The starting design was a 119-residue nanobody against a DsrE family protein from Pseudonocardia.

Target sequence: MSSDRPVRVVVQHDTIDRDAVRAVTNLLRALPGARVRLVLHGPAVLTSRADLTELDDLPPEAEVVACRTALRDRGIDPADLRPDVGTVPSGVAEVVQLQHDGWSYLRV

Starting nanobody: QVQLQESGGGLVQAGGSLRLSCAASGSIFSGNPGGWYRQAPGKLRELVAAILSADRTVYADSVKGRFTISRDNAKNTVYLQMNSLKAEDTAVYYCNAANTEGEIRFAYWGQGTQVTVSS

Residues are numbered sequentially along each chain, not by an antibody scheme. The nanobody sat over the target's Pro78 to Thr87 stretch. Its CDR2 met target Ala50 and Asp80, its CDR3 lay along target Pro83, Asp84 and Thr87, and framework Tyr37 and Trp109 also held target Asp84. All structures and outcomes here are predictions, with no affinity measurements behind them.

Each mutant was made from, and compared with, the template, meaning the best design so far. Changes always refer to nanobody residues.

## Mutant 1: L52F+F106Y+A107T

Leu52 rested on target Ala50 and Asp80, Phe106 grazed the target, and Ala107 met its Asp84. The mutant scored level with the starting design, which remained the template. Phe52 kept the leucine's partners and Thr107 added target Val85, but Ser53 lost its hydrogen bond to target Asp80, so gains and losses may have cancelled.

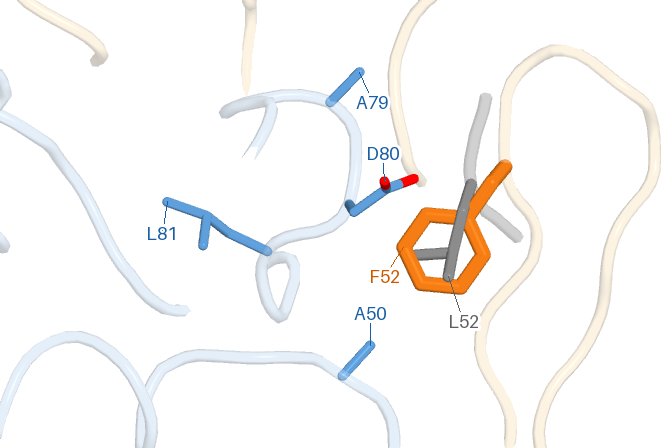
L52F near target Ala50 and Asp80, with the old side chain gray, the new one orange and target residues blue. Each close-up shows one of several predicted models, with close polar atoms joined by dashes; the text follows the consensus of the predictions, so the two can differ.

## Mutant 2: G34A+R105Q

Gly34 brushed target Pro83, and Arg105 lay against target Thr87. The pair gave a predicted gain and became the template. Gln105 hydrogen-bonded to the target's Val85 backbone and paired backbone to backbone with its Thr87, while nanobody Glu103 gained a salt bridge to target Arg72. Closer seating of CDR3 along this strand probably helped, though neither change was tested alone.

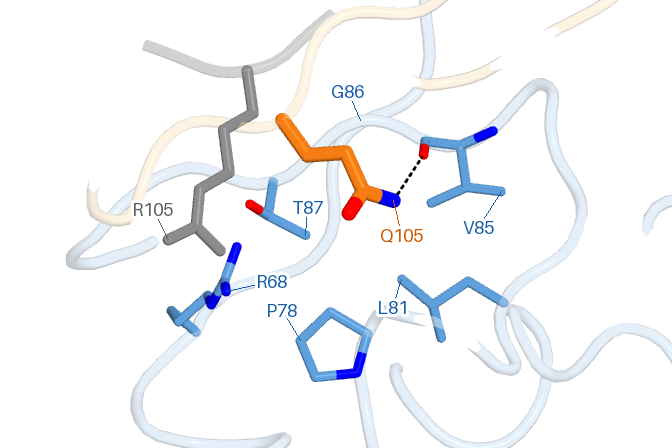
R105Q beside target Val85, Gly86 and Thr87.

## Mutant 3: S53R+N96F+A98V

Ser53 hydrogen-bonded to target Asp80, Asn96 bonded to the target's Asp84 backbone, and Ala98 skimmed its Pro83. The calculation strongly disfavored this mutant and found no reliable pose. Each replacement was larger, so crowding was plausible, as was the loss of the asparagine's hydrogen bond.

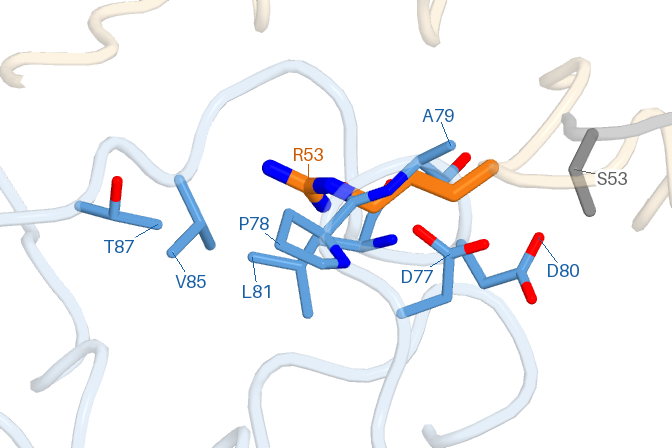
S53R laid onto the template's pose, near target Ala79 and Asp80.

## Mutant 4: P33A+Q105R

Pro33 touched target Ala79 and Pro83, while Gln105 ran along target Val85 to Thr87. This mutant scored below the template. Arg105 kept the strand pairing and reached the target's Pro78 and Arg82 backbones, but Ala33 lost target Ala79 and Glu103 lost its salt bridge. Removing proline may also have loosened CDR1.

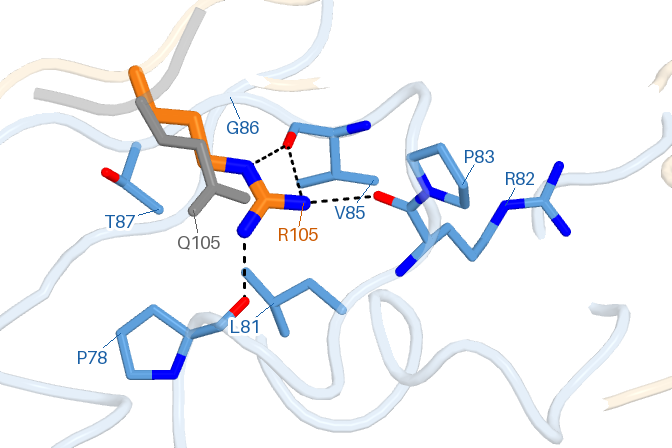
Q105R among target Pro78, Arg82, Val85 and Thr87.

## Mutant 5: R56K+Q105R+A107T

Arg56 formed a salt bridge with target Asp80, Gln105 paired with target Thr87, and Ala107 sat on target Asp84. Together the changes were predicted to boost binding, and the mutant became the template. Lys56 preserved the bridge, Thr107 added target Val85, and Arg105 bonded to the target's Pro78 backbone despite the like charge of target Arg68 nearby. Since Q105R appeared in both this gain and the previous loss, the accompanying changes evidently mattered.

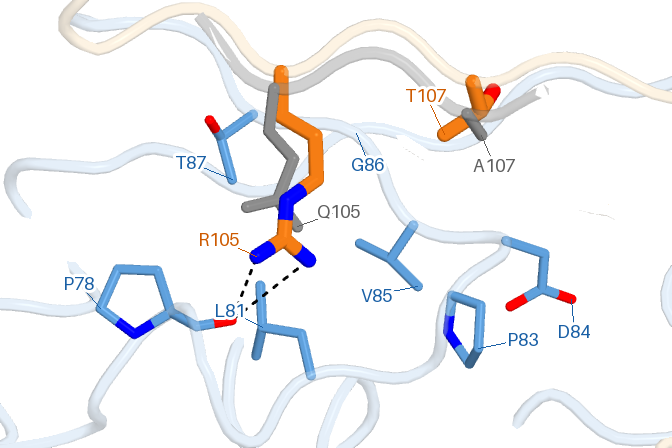
Q105R and A107T along target Asp84 to Thr87.

## Mutant 6: S53P+A98G+N99I

Ser53 now leaned on target Ala79, Ala98 hardly reached target Pro83, and Asn99 had no lasting contact. The mutant scored above the template and replaced it. The contacts stayed essentially the same and did not explain the gain. Proline may have stiffened CDR2, or glycine eased the fit of CDR3.

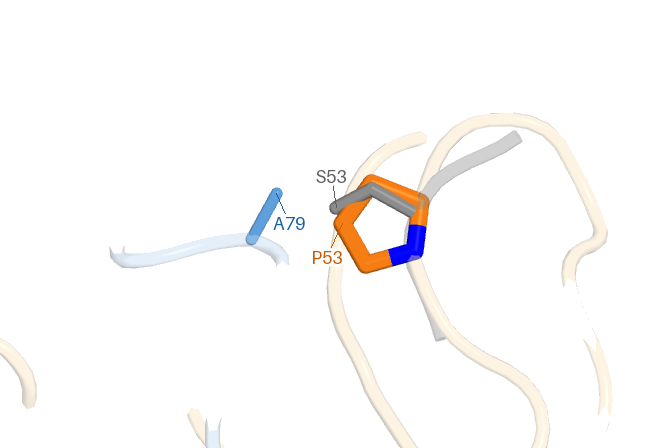
S53P next to target Ala79.

## Mutant 7: K56L+R105E

Lys56 bridged to target Asp80, and Arg105 bonded to the backbone of target Pro78, Arg82 and Val85. A large predicted loss followed, with no dependable pose. Leucine cannot form a salt bridge, and glutamate's side chain cannot donate hydrogen bonds to backbone carbonyls, so either could have been responsible.

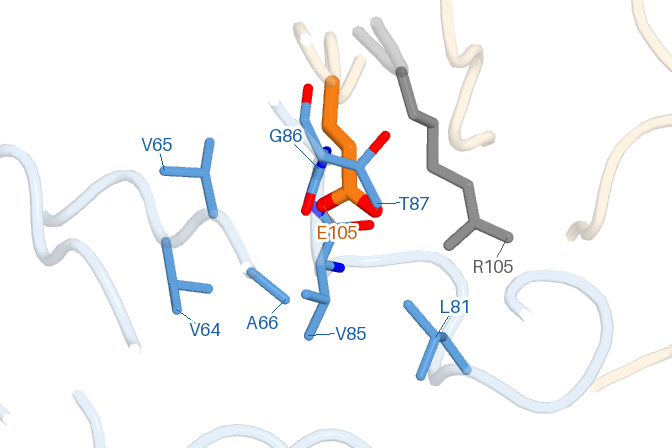
R105E laid onto the template's pose, near target Val85 to Thr87.

## Mutant 8: N96D+G102Q+E103P

Asn96 bonded to the target's Asp84 backbone, Gly102 grazed its Arg68, and Glu103 made a salt bridge to its Arg72 and backbone bonds to its Arg68 and Thr87. The mutant scored far below the template and could not be placed reliably. Asp96 would have faced a like charge, and Pro103 lacked both the acid group and a backbone NH.

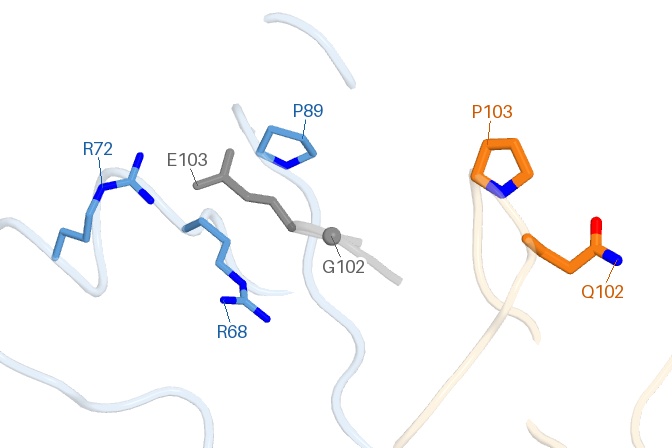
E103P and G102Q laid onto the template's pose, near target Arg68, Arg72 and Pro89.

## Mutant 9: L52V+K56V+G98F

Leu52 and Lys56 both engaged target Asp80, while Gly98 lay just by target Pro83. Binding was predicted to be much weaker, and the pose was unresolved. The valines probably gave up the hold on that aspartate, and phenylalanine may not have fitted in the glycine's place.

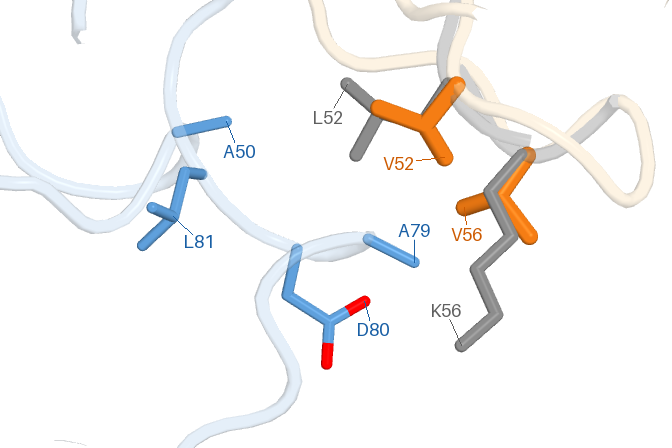
L52V and K56V laid onto the template's pose, near target Ala50 and Asp80.

## Mutant 10: N96R+T107S

Asn96 sat against target Pro83 and Asp84, and Thr107 against target Asp84 and Val85. The calculation heavily disfavored the pair. Arg96 kept the asparagine's contacts, Ser107 traded its packing for a bond to the target's Pro83 backbone, and Arg105 lost its bond to target Val85. The bulkier arginine or the missing threonine methyl may have disturbed CDR3.

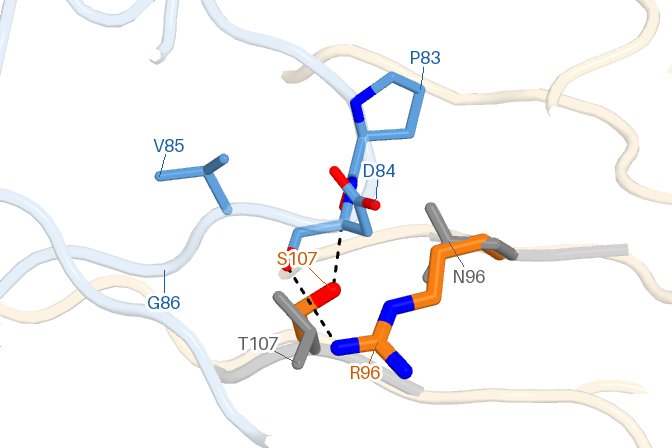
T107S and N96R around target Pro83 to Gly86.

## Mutant 11: A34G+L52Y+P53Y

Ala34 brushed target Pro83, Leu52 covered target Ala50 and Asp80, and Pro53 met target Ala79. The result was a large predicted loss. Both tyrosines kept those partners, but Lys56 lost its salt bridge and Tyr37 its bond to the target's Asp84 backbone. Phenylalanine had been tolerated at 52, so a ring there was unlikely to be the whole cause.

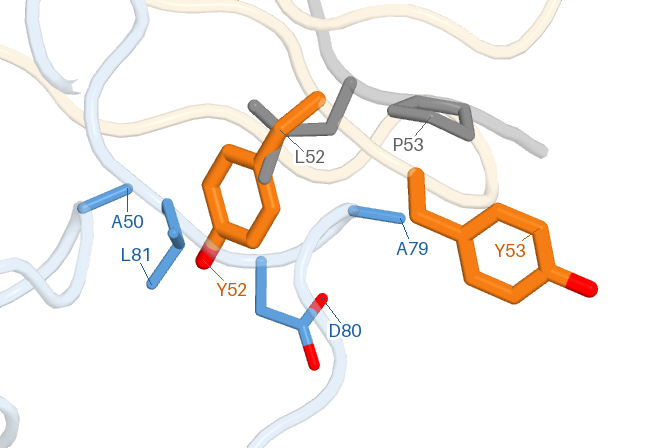
L52Y and P53Y beside target Ala50, Ala79 and Asp80.

## Mutant 12: P33L+G98L+E103F

Pro33 lay on target Pro83 with Gly98 close by, and Glu103 engaged target Arg68, Arg72 and Pro89. These changes were predicted to diminish binding sharply, leaving no credible pose. Phenylalanine removed the charge facing the arginines, and the leucines may have crowded the target proline.

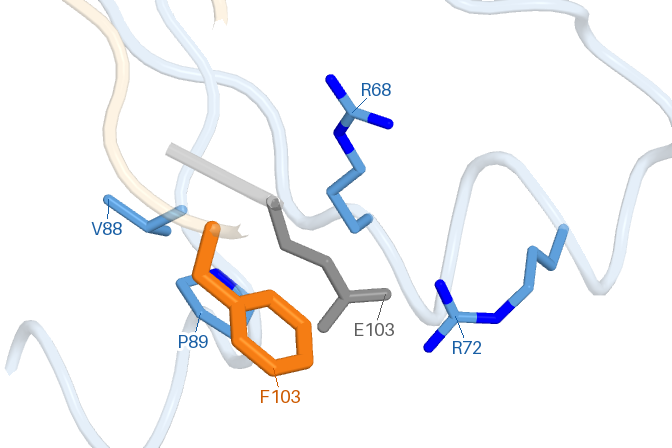
E103F laid onto the template's pose, near target Arg68, Arg72 and Pro89.

## Mutant 13: T100V+R105E

Thr100 only skimmed target Arg68, whereas Arg105 bonded extensively to the target backbone. This mutant scored far below the template, without a settled pose. Valine is close to threonine in shape, so suspicion fell on Glu105, shared with mutant 7.

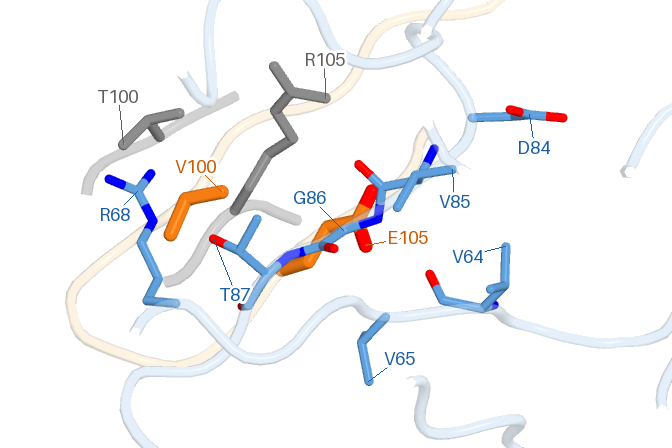
R105E and T100V laid onto the template's pose, near target Arg68 and Val85 to Thr87.

## Mutant 14: A50T+V58Y+E103T

Nanobody Ala50 touched target Pro83, Val58 touched the target's own Ala50, and Glu103 bridged to target Arg72. The mutant was predicted to bind far more weakly. Tyr58 added target Asp51, but Thr103 lost both target arginines, and Lys56 lost target Asp80. The extra packing apparently could not replace the salt bridges.

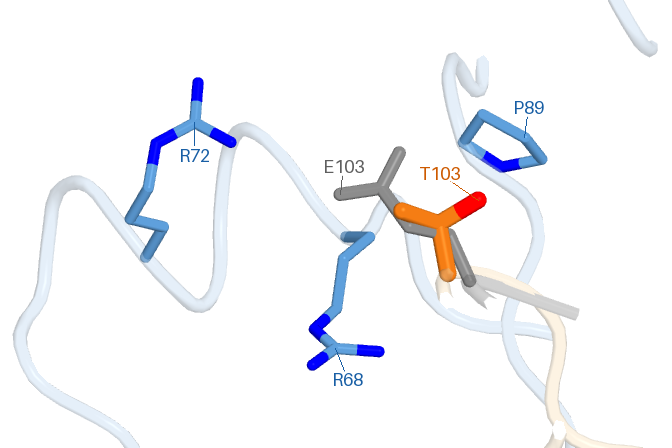
E103T near target Arg68, Arg72 and Pro89.

## Mutant 15: G102A+R105H

Gly102 grazed target Arg68, and Arg105 paired with target Thr87 while reaching back to the preceding loop. The calculation strongly disfavored these changes. His105 still lay on target Gly86 and Thr87 but made none of the hydrogen bonds, and Glu103 switched its bridge from target Arg72 to Arg68. Histidine was probably too short and rigid to stand in.

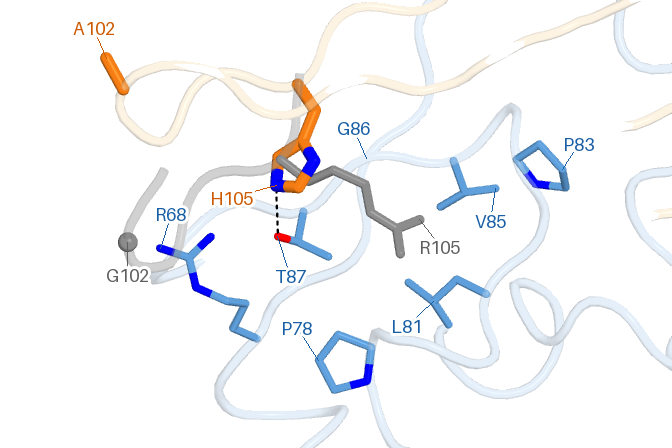
R105H and G102A near target Arg68, Gly86 and Thr87.

## Mutant 16: L52M+A97R+T107Y

Leu52 rested on target Ala50 and Asp80, Ala97 brushed target Pro83, and Thr107 covered target Asp84 and Val85. The outcome was a predicted loss. Met52 kept its partners, Arg97 found none, and Tyr107 reached the target's Val64 backbone. Asn96 and Arg105 lost their bonds to target Asp84 and Val85, respectively, suggesting that added bulk had shifted CDR3.

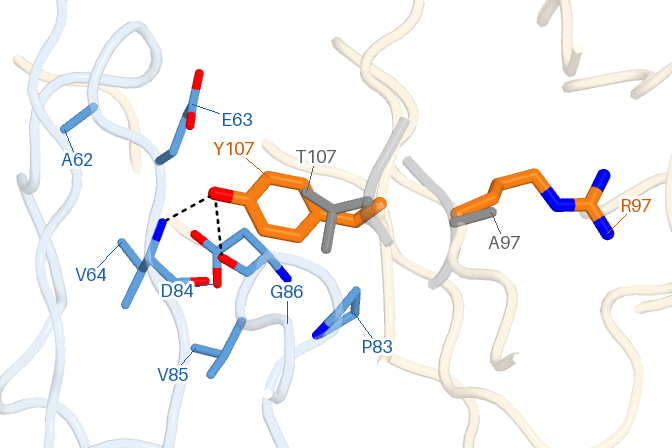
T107Y and A97R near target Val64 and Pro83 to Gly86.

## Mutant 17: N96R+R105W

Asn96 and Arg105 both hydrogen-bonded to the target backbone, at Asp84 and around Val85. The mutant scored far below the template, and no trustworthy pose emerged. Tryptophan probably could not reproduce the arginine's bonds, although N96R had also featured in an earlier large loss.

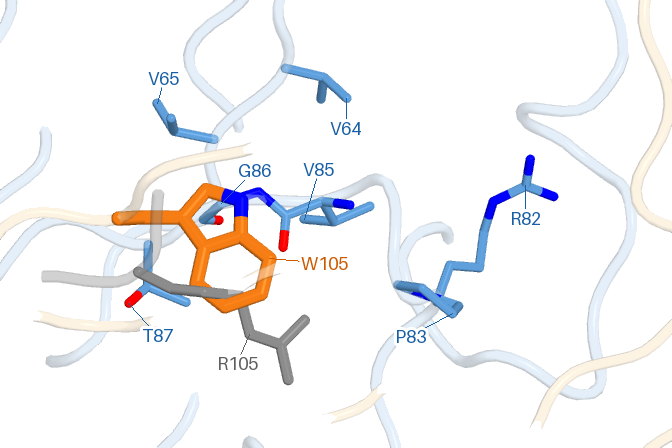
R105W laid onto the template's pose, near target Arg82 and Val85 to Thr87.

## Mutant 18: L52V+G98T

Leu52 spanned target Ala50 and Asp80, and Gly98 barely met target Pro83. Predicted binding fell steeply, and the pose was uncertain. Valine may have been too short, or threonine too large, but as in mutant 9 the two positions changed together.

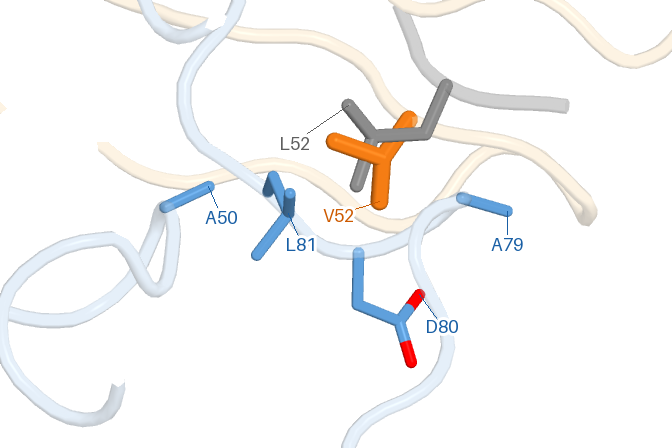
L52V near target Ala50 and Asp80.

## Mutant 19: P33L+A97K+R105G

Pro33 lay on target Pro83, Ala97 was at its edge, and Arg105 bonded along the target backbone. This was a large predicted loss, with no reliable placement. Glycine removed the arginine's side-chain bonds and may have made the strand pairing too flexible, though the other changes could have contributed.

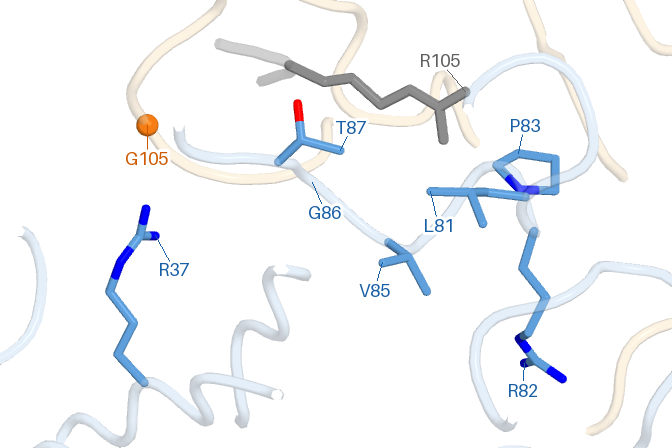
R105G laid onto the template's pose, near target Arg82 and Val85 to Thr87.

## The best design

Mutant 6 was best overall, carrying G34A+S53P+R56K+A98G+N99I+A107T relative to the start, with position 105 back at arginine. It was predicted to bind far more tightly than the starting design, through a confidently modelled interface.

Final sequence: QVQLQESGGGLVQAGGSLRLSCAASGSIFSGNPAGWYRQAPGKLRELVAAILPADKTVYADSVKGRFTISRDNAKNTVYLQMNSLKAEDTAVYYCNAGITEGEIRFTYWGQGTQVTVSS

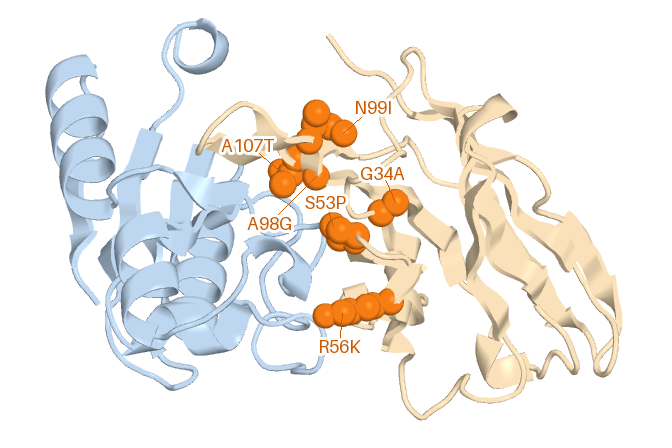
The final complex, with the target pale blue, the nanobody pale orange and side chains that differ from the start as orange spheres.

The predictions favored a CDR3 paired with the target's Thr87 backbone, with a long, flexible hydrogen-bond donor, arginine or glutamine, at nanobody position 105. They also favored complementary charges: Glu103 facing target Arg72, and lysine or arginine at 56 facing target Asp80. Around target Pro83 and Asp84, the preferred set was Pro33, Tyr37, Asn96, Thr107 and Trp109, with small residues at 97 and 98. Leucine or phenylalanine at 52 suited target Ala50.

Changes came in groups, so individual blame remains an inference. The calculation consistently disfavored mutants that removed either charge, enlarged position 97 or 98, replaced Pro33 or Asn96, or put an acid, a ring or glycine at 105.